Designing a nanobody against citrate lyase subunit gamma

The target is citrate lyase subunit gamma: MIEAGTHEKGDVFVSIEEGKREVIVKSKLERLYGDAIRETVEEVTRGIEAKIVVEDLGALDWVLRARLEAAIRKYGGEKI

The starting nanobody, numbered sequentially rather than by an antibody scheme: EVQLVESGGGLVQAGGSLRLSCVASGISSSILYMAWYRQPPGNERDWVATILGKKRFYADSVKGRFTVSRDNAKNTLYLQMNSLEPEDTATYYCWDQGNRIWGQGTLVTVSS

In silico complex, binder last:
């Protein structure tokens, strides 16, 4: 399991593990921003066949993208 | 300026093979997270294969027939397509996630 980010306010926690593609987005702001967060996750992780879990604690879009990219690079074998 | 240029498309009979190339040029080109997509005539662009560091991912429709690879010395991403079928007919596009750019595409036509 590869992880990036934290569970703190204003951050997002991202995990990636081996498996069939499954994208799970959990957000405290699901009603307001759930679709937008999910769209970003689908865009950034497109073509990765893995289980991807995103737990959002109110992250801005650029934070979400940064955490996703960090997790993806680790999953591809890049040392962080 | 960063550019992606695909080549290698053409007309081939069913059962045949083609090798597509995507040459990346520009500043800090890195084949760490790139993909092949295809757009069949009159349809949306579909994901085909991804290279992510040491990992390779394939759409179910192409597993066992297509292989993605790279040559970092030439900044080139490859797609080896074997056992081609008419359903593989499409314009094939190279995608670089890091720079969020597409190539211009290369047409592959598979005749029965």
């Amino acid at each position: 399991m590869i992880e990036a980010g934290t569970h703190e306010k204003g951050d997002v926690f991202v995990s990636i593990e081996e498996g069939k593609r499954e994208v799970i987005v959990k957000s405290k702001l699901e009603r307001l921003y759930g679709d937008a967060i999910r769209e970003t996750v689908e865009e950034v992780t497109r073509g990765i066949e893995a289980k991807i879990v995103v737990e959002d604690l109110g992250a801005l879009d650029w934070v979400l993208r940064a955490r996703l990219e960090a997790a993806i690079r680790k999953y591809g074998g890049e040392k962080i | 300026e960063v550019q992606l240029v695909e080549s290698g498309g053409g007309l081939v009979q069913a059962g045949g093979s083609l090798r597509l190339s995507c040459v990346a040029s520009g500043i800090s080109s890195s084949i760490l997270y790139m993909a092949w997509y295809r757009q069949p005539p009159g349809n949306e662009r579909d994901w085909v294969a991804t290279i992510l560091g040491k990992k390779r991912f394939y759409a179910d429709s192409v597993k066992g027939r297509f292989t993605v690879s790279r040559d970092n010395a030439k900044n080139t991403l490859y797609l080896q397509m074997n056992s081609l079928e008419p359903e593989d007919t499409a314009t094939y596009y190279c995608w670089d996630q890091g720079n969020r750019i597409w190539g211009q595409g290369t047409l592959v036509t598979v005749s029965s």

All structures and binding effects here come from computation, not from measurement.

1. The K55Y/F57R replacements severely compromise predicted affinity for the target. In the starting binder's CDR2, K55 forms a salt bridge with target E18 and lies against target Y75, while F57 covers target I48 and E49. Tyrosine cannot keep the salt bridge, and arginine brings charge to a partly hydrophobic patch. Either could hurt, but the variant has no reliable modelled pose to examine. The starting design remains the running best.

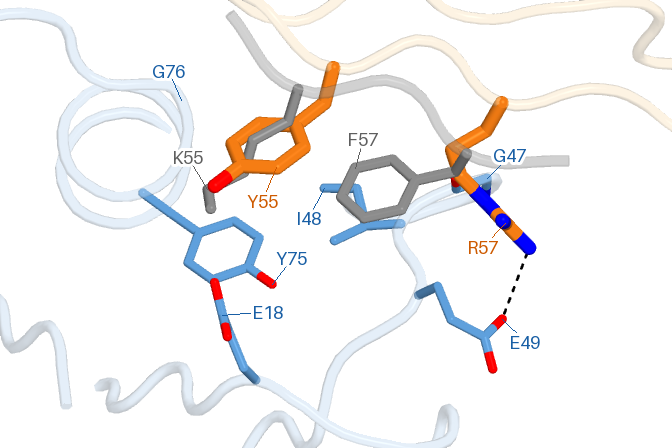
K55Y/F57R near target E18, I48, E49 and Y75, with old side chains gray, new ones orange and target residues blue. The close-ups each come from a single predicted structure, whose polar contacts are dashed; a bond that most other predictions lack is treated as absent in the text.

2. With the running best as the baseline, Y33K/Q97L keeps predicted affinity about level. In CDR1, lysine preserves the hydrogen bonds that Y33 makes to the backbone of target V44 and R46, and still meets target I48, though not I72. Position 97 in CDR3 only grazes the target with either side chain. Binder K54 also loses its backbone hydrogen bond to target G76. One donor can apparently stand in for another at 33, but neither replacement is kept.

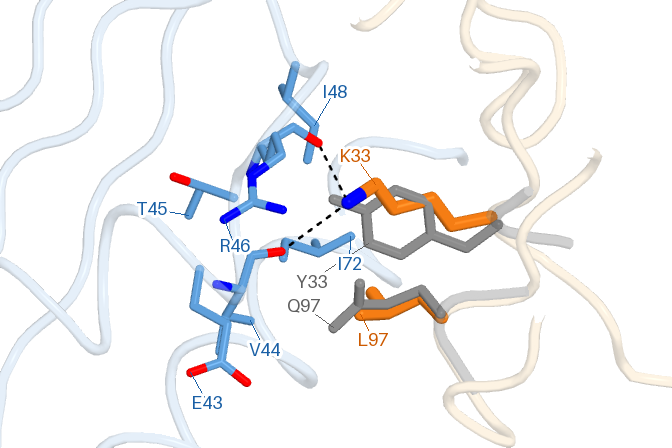
Y33K/Q97L beside target V44, R46, I48 and I72.

3. The T50L variant's computed affinity, compared with that of the running best, is about the same. T50 in CDR2 hydrogen-bonds to the backbone of target G47; leucine gives that up and leans on target I48. Nearby, binder W47 and F57 gain contacts while Y33 and Y37 lose some. Gains and losses seem to cancel, and threonine stays.

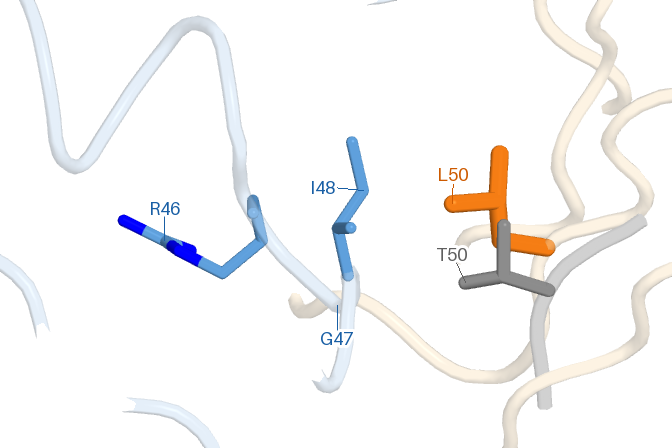
T50L beside target R46, G47 and I48.

4. For Y33D/T50E/Q97W, predicted binding deteriorates sharply relative to the running best. No dependable pose emerges. Y33 and T50 both hydrogen-bond to the target backbone, and carboxylates cannot donate as their hydroxyls can. Tryptophan also adds bulk near target E43 and V44. This step cannot separate those effects, and all three replacements are dropped.

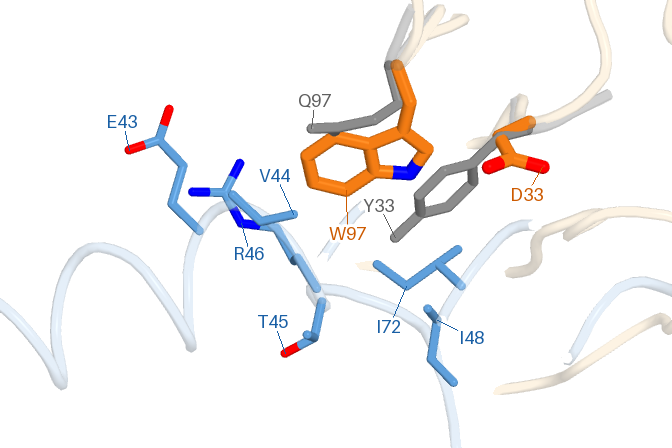
Y33D and Q97W overlaid on the earlier pose, near target E43, V44, R46 and I48.

5. Y33H/L52M/R100P on the binder sends predicted binding far below the running best, which stands. The replacements alter Y33, the CDR2 leucine that nestles against target I48, I72 and G76, and the CDR3 arginine that pairs with target E43. Proline removes that charge and restricts the backbone, but the variant cannot be placed with confidence, so the cause remains open.

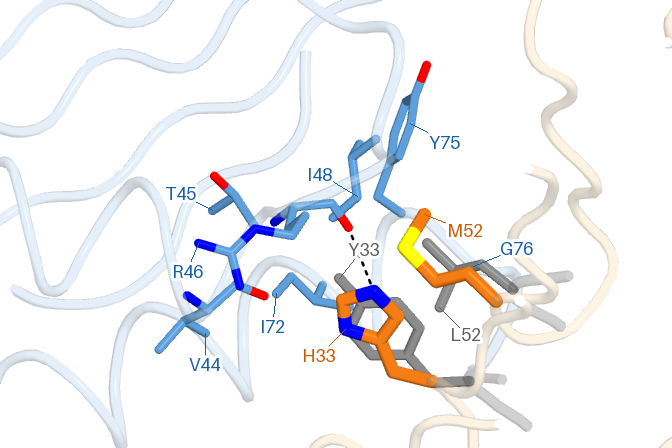
Y33H and L52M among target V44, R46, I48, I72 and G76.

6. The L52F/K55M replacements greatly weaken predicted affinity and are discarded. Phenylalanine may be too large for the space L52 fills beside target I48 and I72, while methionine lacks the charge that pairs K55 with target E18. Both explanations are inferred from the old contacts, since the new binding geometry is uncertain.

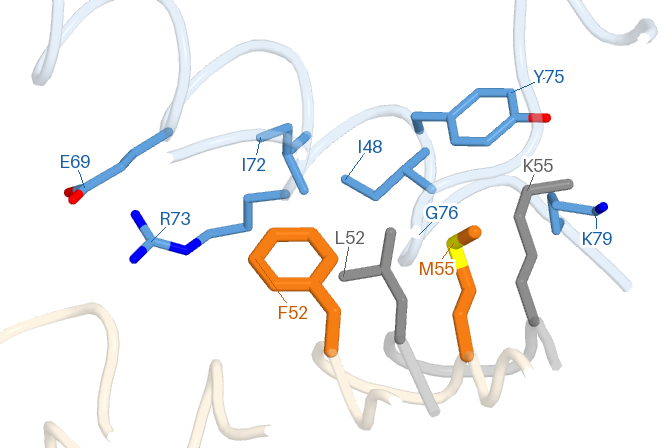
L52F/K55M near target I48, I72, Y75 and G76.

7. Against the running best, L52F/G53N/F57V lowers expected affinity steeply and is not kept. Again there is no trustworthy pose. L52F is shared with the previous step, which casts suspicion on it without isolating it. Valine may also cover target I48 and E49 less well than F57, and asparagine adds a side chain where G53 just brushes target G76.

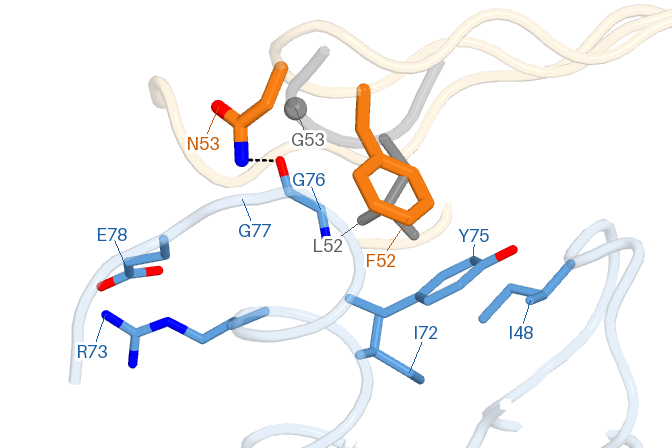
L52F and G53N near target I48, I72, G76, G77 and E78.

8. The T50D variant's predicted affinity is much lower than that of the running best, so threonine stays. Losing the hydrogen bond to target G47 is unlikely to be the whole reason, because leucine loses it too and is tolerated. Although no convincing pose is found, a likelier cost is burying a negative charge against the target backbone.

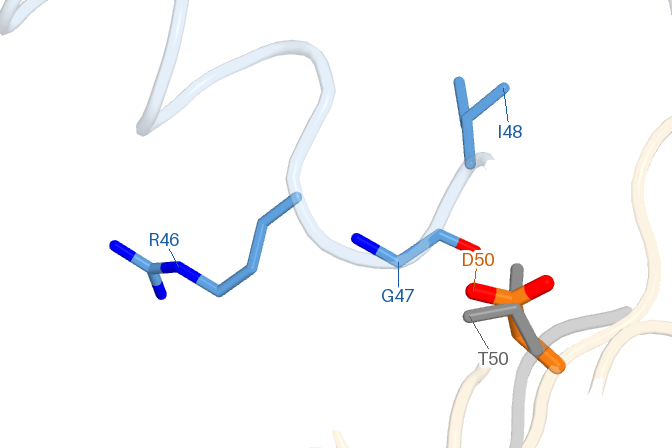
T50D overlaid on the earlier pose, beside target R46, G47 and I48.

9. For G98F/R100E, modelled binding improves relative to the running best. G98 in CDR3 has no lasting contact, whereas phenylalanine lies against E69, I72 and R73 on a target helix. E100 gives up the salt bridge to target E43 but removes a positive charge near target R65, which it scarcely reaches. Binder L32 and Q97 gain contacts with target R73 and V44, respectively, while binder K54 loses its backbone hydrogen bond. The new aromatic packing is a plausible benefit, though this step does not isolate it. The variant becomes the running best.

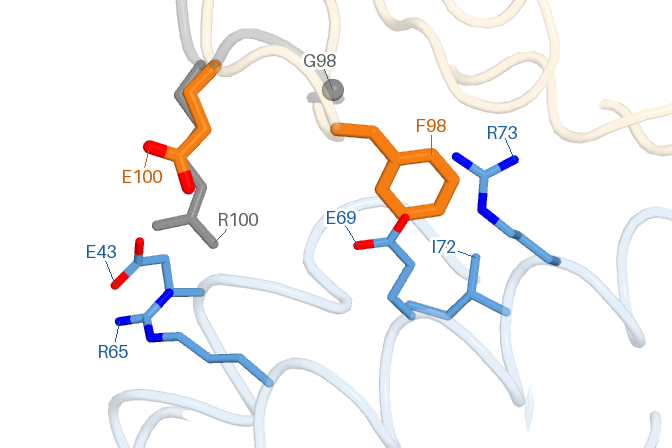
G98F/R100E with target E43, R65, E69, I72 and R73.

10. L52S/F98W on the binder takes predicted binding far down from the running best. Serine is small and polar for a site where L52 now touches target I48, I72, Y75 and G76, and tryptophan may not fit where F98 meets the target helix. With no reliable pose, neither can be singled out, and both are dropped.

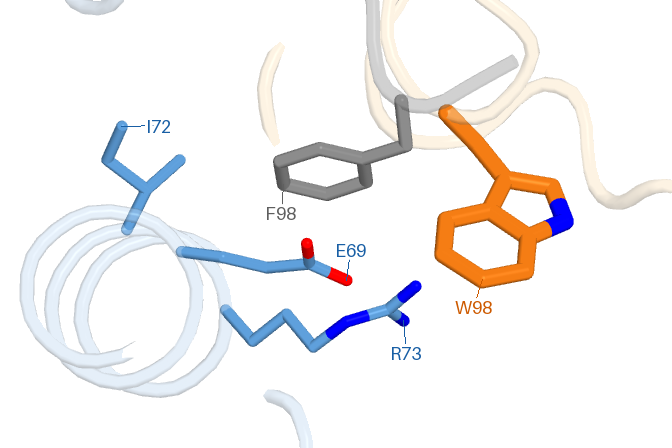
F98W overlaid on the earlier pose, beside target E69, I72 and R73.

11. The L52H/E100W replacements badly compromise computed affinity and are set aside. Histidine puts a polar ring into leucine's largely hydrophobic site, and tryptophan puts a bulky one where E100 only skims target R65. Either might disrupt the fit, but the modelled complex is too uncertain to say.

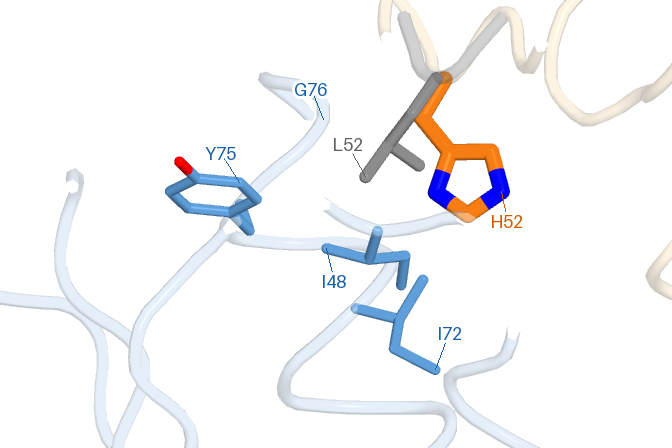
L52H among target I48, I72, Y75 and G76.

12. With the running best as the baseline, L32K/G53L/E100R raises predicted affinity. In CDR1, K32 abandons leucine's contacts with target R73 and G76. L53 reaches along target G76, G77 and E78, a loop whose glycines leave the backbone accessible. R100 regains its salt bridge to target E43, along with its proximity to the like-charged R65. Binder K54 recovers its backbone bond to target G76, and binder Y33 leaves target V44, R46 and I48 to touch R73 and hydrogen-bond to E78. The credit cannot be divided, and all three replacements carry forward.

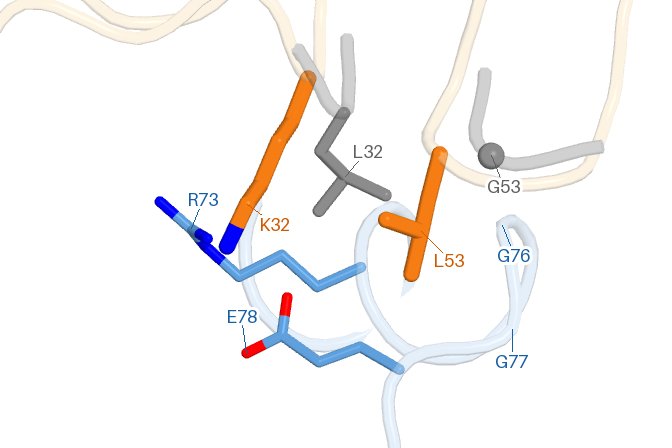
L32K and G53L near target R73, G76, G77 and E78.

13. The F98V variant's expected affinity, compared with that of the running best, is far lower. Valine holds none of the ring's contacts with target E69, I72 and R73, and binder Q97 loses a hydrogen bond to the backbone of target R46. This single replacement suggests that hydrophobicity is not enough at 98: the side chain must also reach the helix. F98 stays.

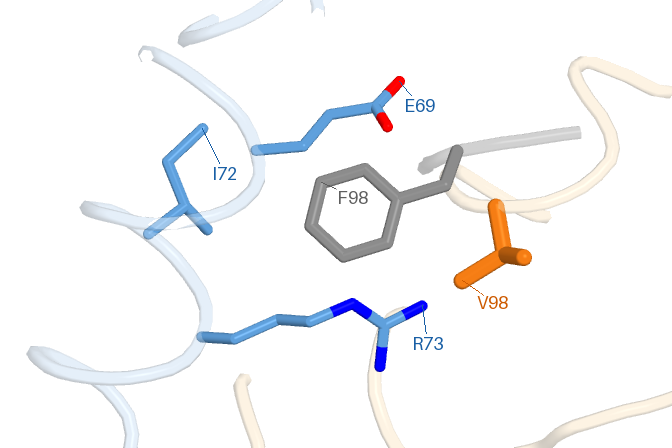
F98V beside target E69, I72 and R73.

14. For Y33N, predicted binding improves relative to the running best. Asparagine keeps the hydrogen bond to target E78 while giving up the ring's contact with target R73. Binder R45 gains a hydrogen bond from its backbone to target R46, and contact with target G76 passes from binder L53 to L52. The smaller polar side chain may let the surfaces settle together more comfortably. N33 joins the running best.

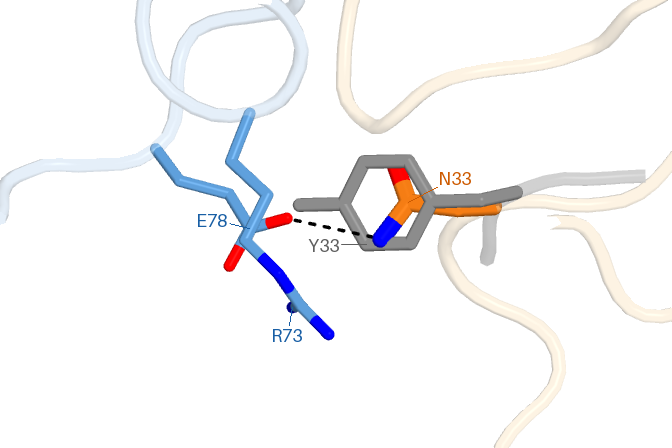
Y33N with target R73 and E78.

15. L52I on the binder brings computed binding sharply down from the running best. Isoleucine still meets target I48 and I72 but no longer G76, and binder N33 loses its hydrogen bond to target E78. New contacts from binder T50 and L53 evidently do not compensate. Because the two side chains are isomers, the likely problem is shape, with isoleucine branching closer to the backbone. Leucine is retained.

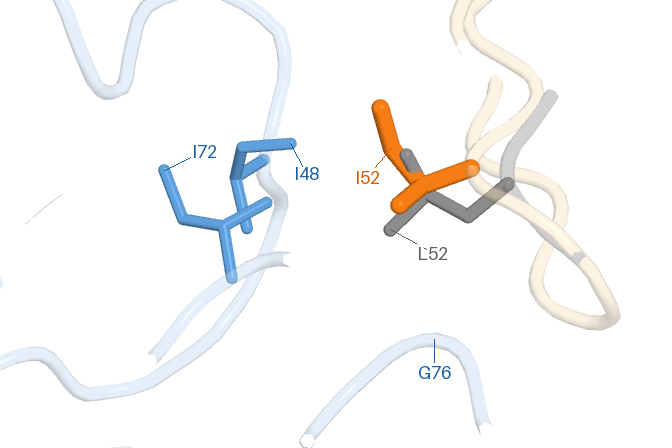
L52I beside target I48, I72 and G76.

16. The K54P/F57S replacements severely reduce predicted affinity and are not kept. K54 bonds backbone to backbone with target G76, and proline, rigid and lacking an amide hydrogen, could disturb that arrangement. Serine removes the ring that rests on target I48, E49 and Y75. No dependable pose is available to distinguish these explanations.

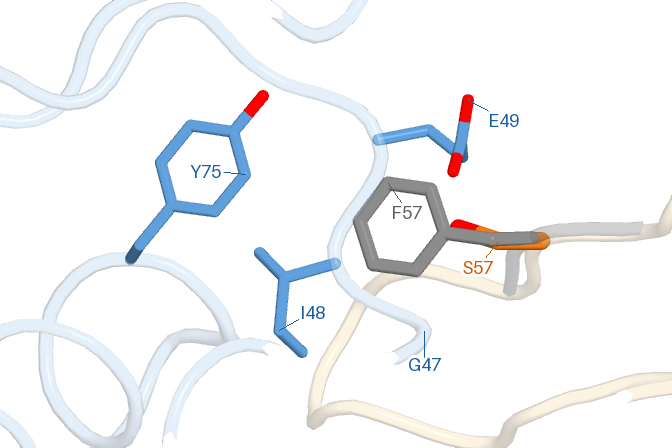
F57S overlaid on the earlier pose, near target G47, I48, E49 and Y75.

The overall best design is that of step 14, L32K/Y33N/G53L/G98F, which is predicted to bind far better than the start and has a confidently modelled interface: EVQLVESGGGLVQAGGSLRLSCVASGISSSIKNMAWYRQPPGNERDWVATILLKKRFYADSVKGRFTVSRDNAKNTLYLQMNSLEPEDTATYYCWDQFNRIWGQGTLVTVSS

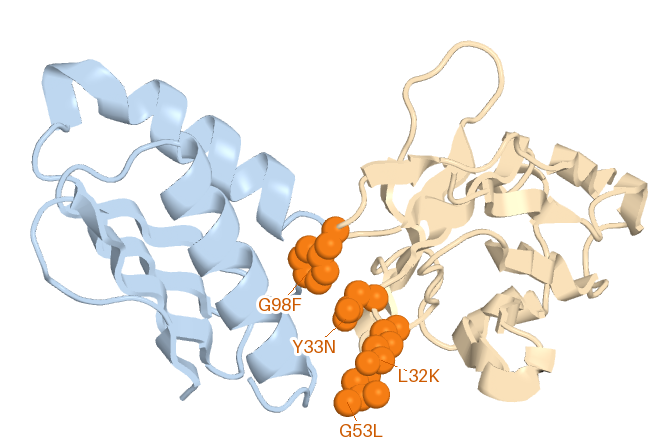
The final complex, with the target pale blue, the binder pale orange and side chains that differ from the start as orange spheres.

The predictions favor a binder that fits closely over target I48, the helix face bearing E69, I72 and R73, and the stretch from Y75 to E78. The clearest preferences on the binder are leucine at 52, where even isoleucine is costly, and phenylalanine at 98, where valine falls short. Binder L53 and F57 extend this packing, although neither is tested alone, and framework Y37 and W47 cover the target loop from R46 to E49.

Around that core, the favored design has a small polar side chain at 33 bonding to target E78, and positive charges at 55 and 100 facing target E18 and E43. Binder T50, Q97 and the backbone of K54 hydrogen-bond to the target backbone, though leucine is tolerated at 50. The predictions argue against an acid at 50, a reshaped side chain at 52 and a small one at 98. Less certainly, since these changes occur only in combination, they also discourage removing the ring at 57 or the charge at 55, and placing proline at 54 or 100.